The target is a phage tail protein, or possibly one domain of it, and the binder is a nanobody.

Target sequence: MAQSTILAAGVTAATSTDIDINNSQTVNVGIFGADGARLPRNVSFLIVMDTPDAPIPIAQIGLMSPVINLSGPGTFRVIRPAYTGAAFGVFLDGHG

Starting nanobody: QVQLVEYGGGSVQAGGYLRLSCVASGSISIFLGMGWYRQAPGKERELVASILSDGFPVYADSVKGRFTISRDNAKNTVYLQMNSLKPEDTAVYYCAAVEYSGGYSPYWGQGTQVTVSS

In silico complex, binder last:
């Protein structure tokens, strides 16, 4: 299956579209940028899980861990902080 | 079952200091994240600080530079050092954690009151 972009490349604070994962299905969530670009070492995008009371951070992705496997069930989003440097976005690649 | 118990709340003058701790008991796998949320009357519960299993800290903008989160994995305990407290920090502070074991299980503590007087 082809990848989809859930957050366009940028450097401003932003939140992705929802990642809805049913049952025990899994998806890959990762960062992308222009060819040759590197995310600064101290910048991480945060993965949060929805709960009835508040979103809870469960993981982060960045230069050293640019892609993670995310298992359901659950609804998740990726939060990019504002930063200076090369622009990065977020892709979703899963089995449907 | 997993229980989260908060300690260290109380009353303090503006500019003062408090240290919160949250102890998890009952069942132990590795928590993906542990942290602190707060809720003032009439407001939604908001993230204050969280620390992921790899030690990555997350802070709300309103507390950056004043609060420090840390974690003792051996004791399943998370700490929040709160410096330079302001009246707007007044809230009930809740500990939260997420465990993964074939699914995500969020847990919440009962809350501890923090009151900052001007």
């Amino acid at each position: 299956m082809a990848q989809s972009t859930i957050l366009a490349a940028g450097v401003t604070a932003a939140t992705s579209t929802d990642i809805d994962i049913n049952n025990s299905q899994t998806v890959n969530v990762g960062i992308f940028g222009a060819d040759g670009a590197r995310l600064p070492r101290n910048v991480s995008f945060l993965i949060v899980m929805d709960t009835p009371d508040a979103p809870i951070p469960i993981a982060q992705i960045g230069l050293m861990s640019p892609v993670i496997n995310l298992s359901g069930p659950g609804t998740f989003r990726v939060i990019r902080p504002a930063y200076t440097g090369a622009a990065f976005g977020v892709f979703l690649d899963g089995h449907g | 079952q997993v229980q989260l118990v908060e300690y260290g709340g109380g009353s303090v003058q503006a500019g003062g200091y408090l240290r919160l701790s949250c102890v998890a008991s009952g069942s132990i796998s590795i928590f993906l994240g542990m942290g602190w949320y707060r809720q003032a009357p009439g407001k939604e519960r908001e993230l204050v600080a969280s620390i992921l299993s790899d030690g990555f800290p997350v802070y709300a903008d309103s507390v950056k530079g004043r609060f420090t989160i840390s974690r003792d994995n051996a004791k399943n305990t998370v700490y929040l050092q709160m410096n330079s407290l302001k009246p707007e920090d007044t809230a009930v502070y809740y500990c939260a954690a997420v465990e993964y074991s074939g699914g995500y299980s969020p847990y919440w503590g009962q809350g501890t009151q923090v009151t900052v007087s001007s």

The site centres on a largely hydrophobic strand, target P55 to Q60, with target L46, M49 and F76 nearby and a loop carrying target T51 to A54. All structures and binding outcomes here are computed rather than measured. Residues are numbered sequentially along each chain, not by an antibody scheme.

At the start, the nanobody's CDR2 lies along target P57 to Q60, CDR3 covers the area around target M49 and I58, and the framework meets target D53 to I56. Each mutant is built on the best design so far, called the parent sequence, and compared with it.

Under P57→I in CDR2, the binder's predicted affinity moves upward, and the replacement is kept. Neither side chain makes steady contact with the target. Next door, binder F56 gains packing on target L46, while binder Y104 loses its packing and backbone hydrogen bond with target S71. The benefit may be indirect, with the loop settling differently once proline no longer constrains it.

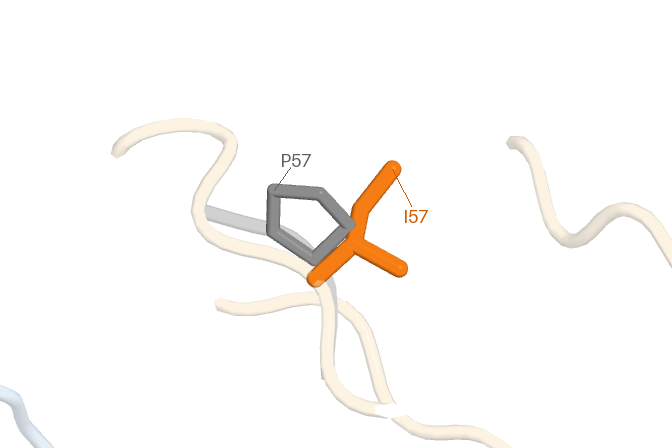
Binder P57→I, with the old side chain gray and the new one orange; target residues, blue in close-ups, are too distant to appear here. Dashes in these pictures mark polar contacts in a single prediction; the text counts only contacts that most of the models share.

There is reason to expect that L52→K makes binding much weaker. In the parent sequence, this CDR2 leucine rests against target P57, I58, A59 and Q60. The mutant has no reliably predicted pose, plausibly because a charged amine suits that nonpolar stretch poorly.

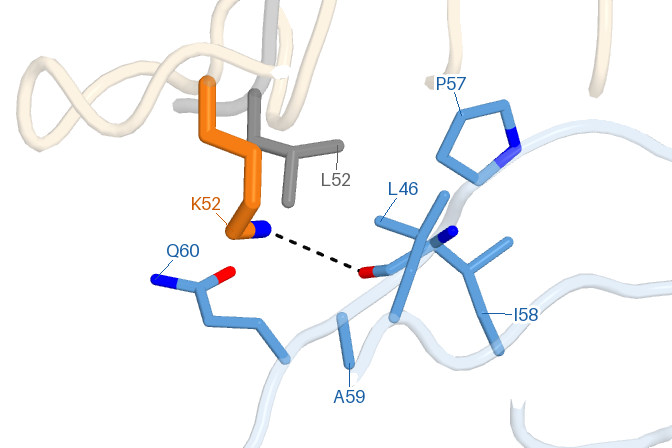
Binder L52→K beside target L46 and P57 to Q60.

Checked in silico, S50→E looks like a large downgrade. The small CDR2 serine touches target P57, but with glutamate the binder cannot be placed with confidence. A carboxylate here would probably shed water without finding a compensating partner.

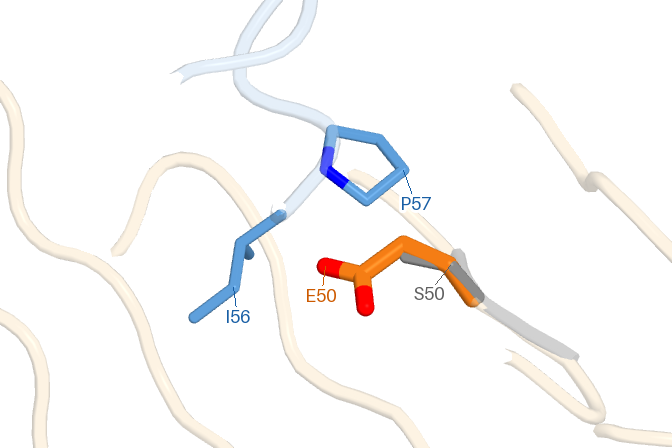
Binder S50→E, laid onto the parent's pose, with target I56 and P57.

Set against the parent sequence, the S50→R mutant is predicted to bind far more weakly. Again no dependable pose emerges. Since both signs of charge fare badly beside target P57, the trouble could be charge itself or the added bulk.

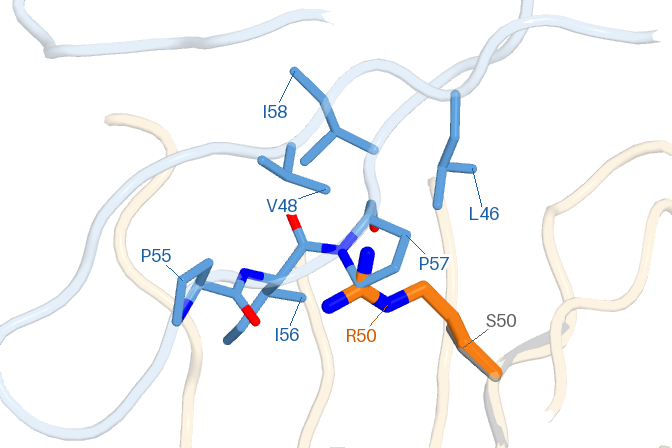
Binder S50→R, laid onto the parent's pose, with target L46, V48 and P55 to I58.

With Y104→W in CDR3, computed affinity rises, and this mutant becomes the parent sequence. Tryptophan keeps tyrosine's packing on target M49, I58 and F76 and restores the hydrogen bond to the backbone of target S71. Binder Y100 also gains a hydrogen bond to the backbone of target G72. The larger ring seems to suit this hydrophobic patch, even though binder Y37 loses contact with target I56 and binder V98 with target M49.

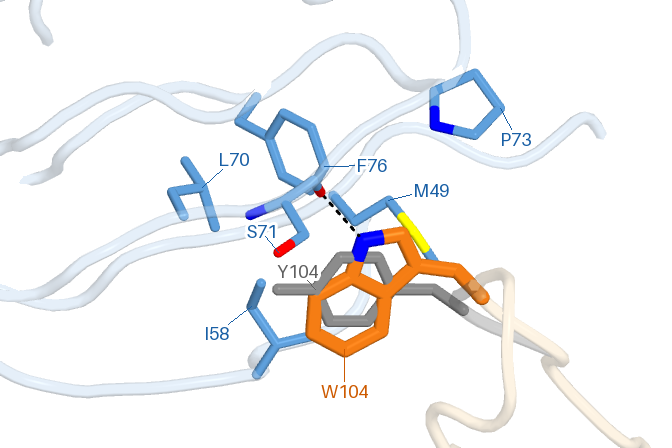
Binder Y104→W among target M49, I58, S71 and F76.

W104→R is expected to weaken binding. Arginine hydrogen-bonds to both backbone and side chain of target S71 and touches target M49 and P73, but gives up target I58 and F76. Among other shifts, binder Y100 lets go of target S71 and G72. The likely lesson is that polar bonds at this position do not make up for aromatic packing.

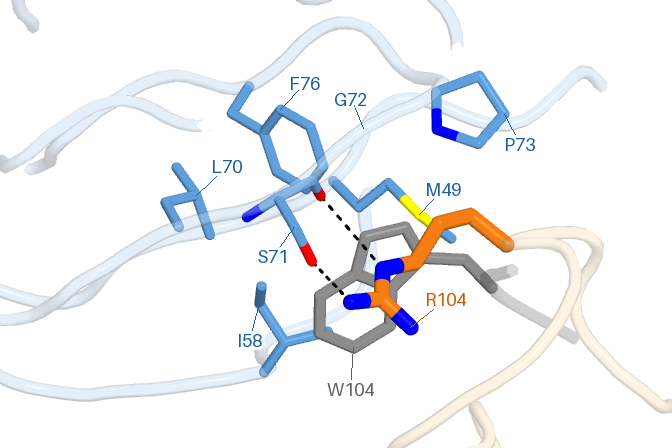
Binder W104→R among target M49, I58, S71, P73 and F76.

In the modelling, L52→W comes out as a severe downgrade. Leucine's fit along target P57 to Q60 gives way to an uncertain pose. Hydrophobicity alone is apparently not enough, and the indole may simply be too large.

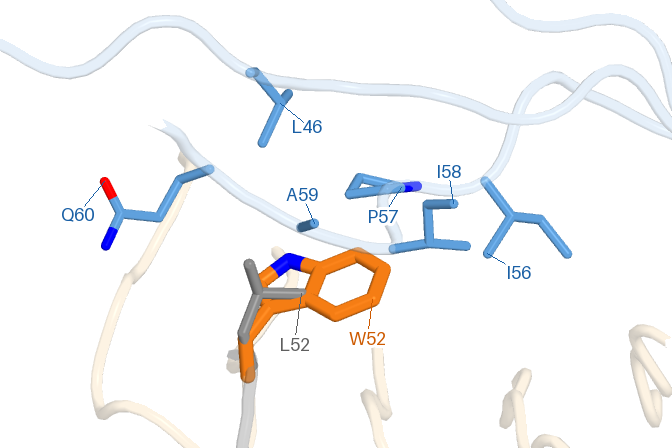
Binder L52→W, laid onto the parent's pose, with target L46 and I56 to Q60.

Compared with the parent sequence, F56→P gives far inferior predicted binding. The CDR2 phenylalanine spans target S44, L46 and Q60, whereas proline reaches only Q60. Binder Y37 regains target I56, but that seems small compensation for losing the aromatic ring, and proline may also distort the loop.

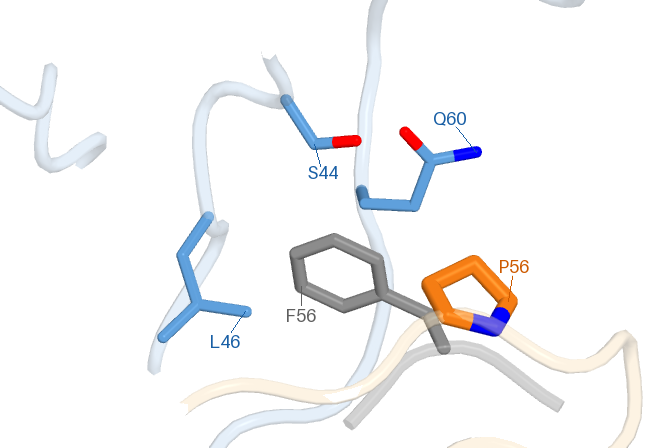
Binder F56→P with target S44, L46 and Q60.

Under L52→I, modelled affinity falls. Isoleucine holds target P57, I58 and A59 but misses Q60, and binder S50 slips off target P57. The two side chains are the same size, so branching closer to the backbone probably spoils the fit.

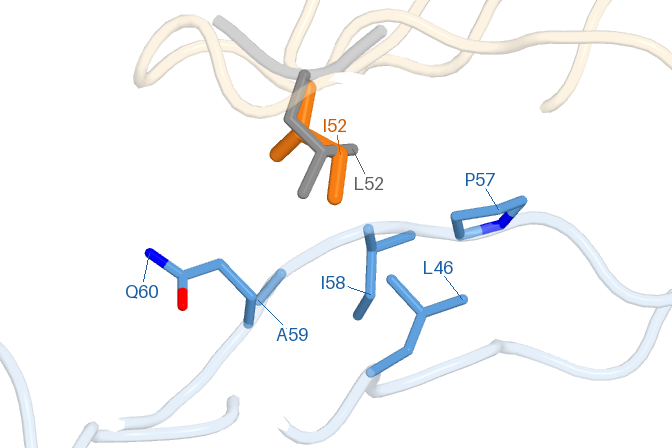
Binder L52→I against target L46 and P57 to Q60.

There is reason to expect much weaker binding from L52→G. Glycine leaves no side chain to cover target P57 to Q60, and no trustworthy pose is found. Lost packing and a looser backbone could both contribute.

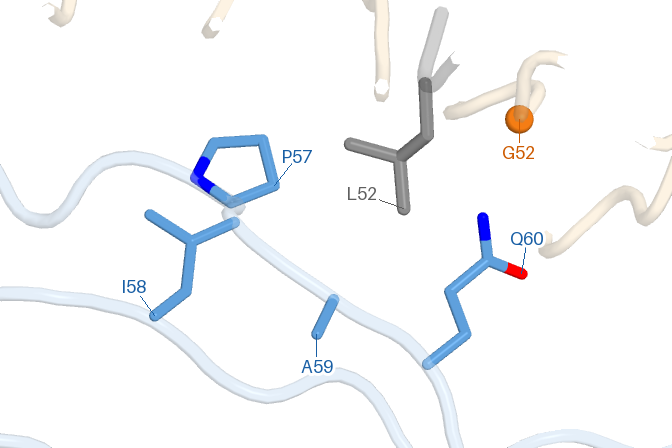
Binder L52→G alongside target P57 to Q60.

Tested computationally, L52→M looks like a downgrade. Like isoleucine, methionine keeps target P57, I58 and A59 while losing Q60, and binder S50 again parts from target P57. A flexible, unbranched chain seems an imperfect substitute for leucine's shape, so L52 stays.

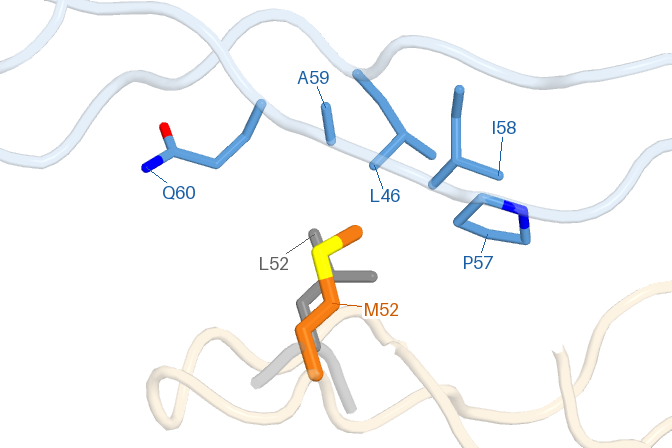
Binder L52→M near target L46 and P57 to Q60.

The double mutant V98→I with Y100→P is predicted to bind less well than the parent sequence. Binder I98 touches target I56 and I58 just as valine did. Proline, however, loses tyrosine's packing on target S71 and its hydrogen bond to the target G72 backbone, and binder S50 loses target P57. The contacts cast suspicion on proline, but neither CDR3 replacement is tested alone.

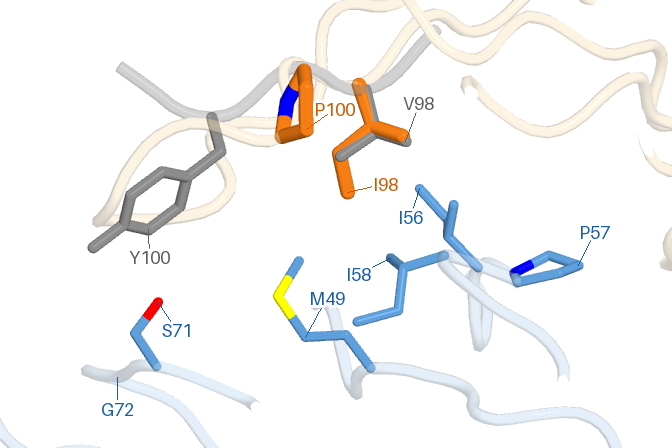
Binder V98→I and Y100→P with target M49, I56 to I58, S71 and G72.

Under S50→D together with D54→V, predicted affinity drops sharply. In the parent sequence, binder S50 touches target P57 and binder D54 hydrogen-bonds to target Q60; the mutant has no convincing pose. Aspartate again brings charge to position 50, and valine's side chain cannot hydrogen-bond, so either or both could be responsible.

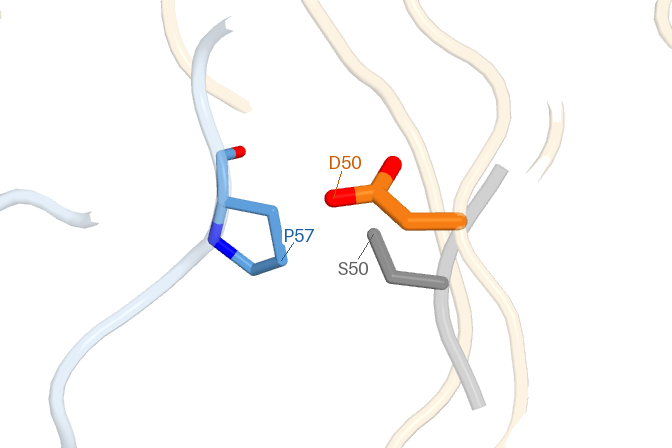
Binder S50→D next to target P57.

S50→F is expected to strengthen binding, and it joins the parent sequence. Phenylalanine keeps the contact with target P57 and extends to target I56. Read this alongside the other replacements at position 50: since a large ring fits, glutamate and arginine probably suffer more from their charge than from their size.

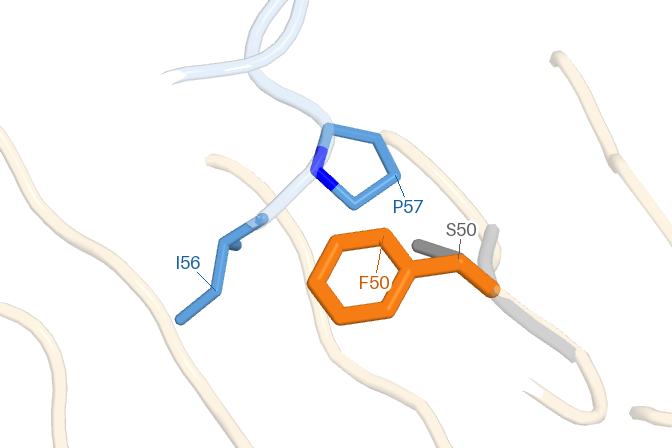
Binder S50→F with target I56 and P57.

Checked in silico, S105→K with P106→V looks like an upgrade, and both CDR3 replacements are carried forward. Binder position 105 has no lasting target contact before or after. Valine retains proline's contact with target T51 and adds target I56, while binder W108 withdraws from target A54 and I56. The new packing is a plausible explanation, but its effect cannot be separated from the lysine's.

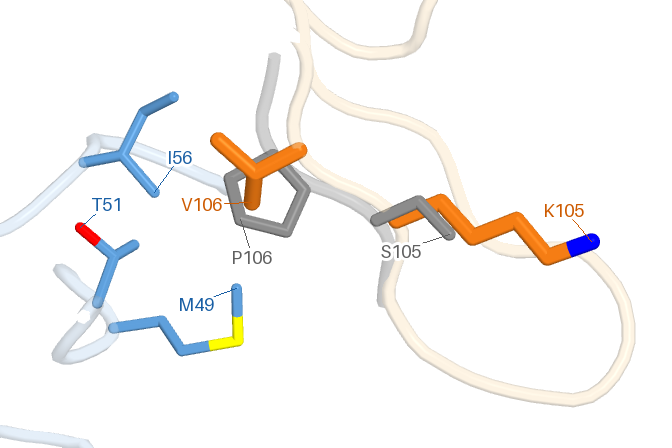
Binder S105→K and P106→V with target M49, T51 and I56.

Set against the parent sequence, D54→S is about equal in predicted binding and is not adopted. Serine takes over the hydrogen bond to target Q60, suggesting that a negative charge is unnecessary. Binder L52 loses contact with target Q60 at no evident cost, so that loss alone may not explain the isoleucine and methionine results at position 52.

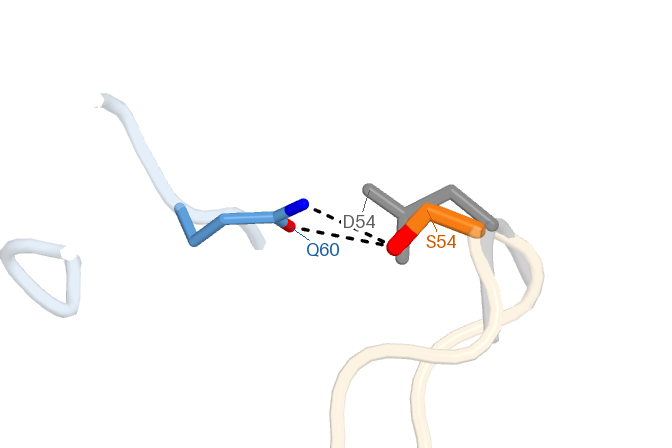
Binder D54→S with target Q60.

The best design overall carries S50→F, P57→I, Y104→W, S105→K and P106→V. It has a confidently modelled interface and is predicted to bind far better than the starting nanobody.

Final sequence: QVQLVEYGGGSVQAGGYLRLSCVASGSISIFLGMGWYRQAPGKERELVAFILSDGFIVYADSVKGRFTISRDNAKNTVYLQMNSLKPEDTAVYYCAAVEYSGGWKVYWGQGTQVTVSS

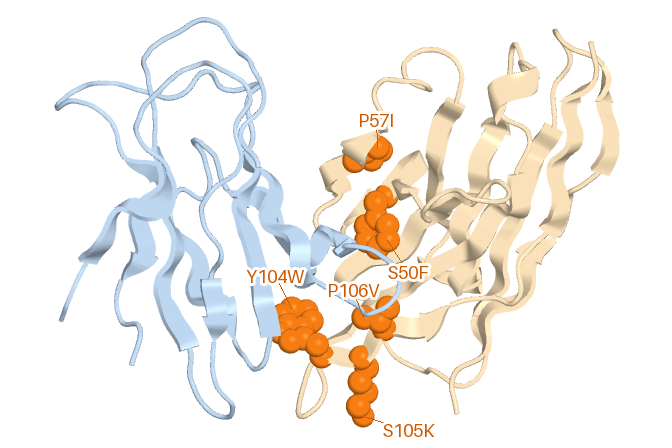
The whole final complex, with the target pale blue, the binder pale orange and side chains that differ from the start as orange spheres.

Against this target, the predictions favor well-fitted hydrophobic cover for the central strand and its surroundings. In CDR2, that means phenylalanine at 50 over target I56 and P57, leucine at 52 along target P57 to Q60, and an aromatic ring at 56 over target S44, L46 and Q60. Binder position 54 can offer target Q60 a hydrogen bond from either aspartate or serine.

In CDR3, they favor tryptophan at 104 against target M49, I58 and F76, with tyrosine retained at 100 beside target S71 and G72. Valines at binder 98 and 106 cover target I56, the latter tested only alongside lysine at 105. Framework Y37, R45, L47 and W108 contact target D53 to P57, though none is varied. Isoleucine is preferred to proline at binder 57 despite making no steady contact.

The predictions argue against charge at binder 50, any of the tested substitutes for leucine at 52, proline at 56 and perhaps at 100, and exchanging the aromatic ring at 104 for arginine.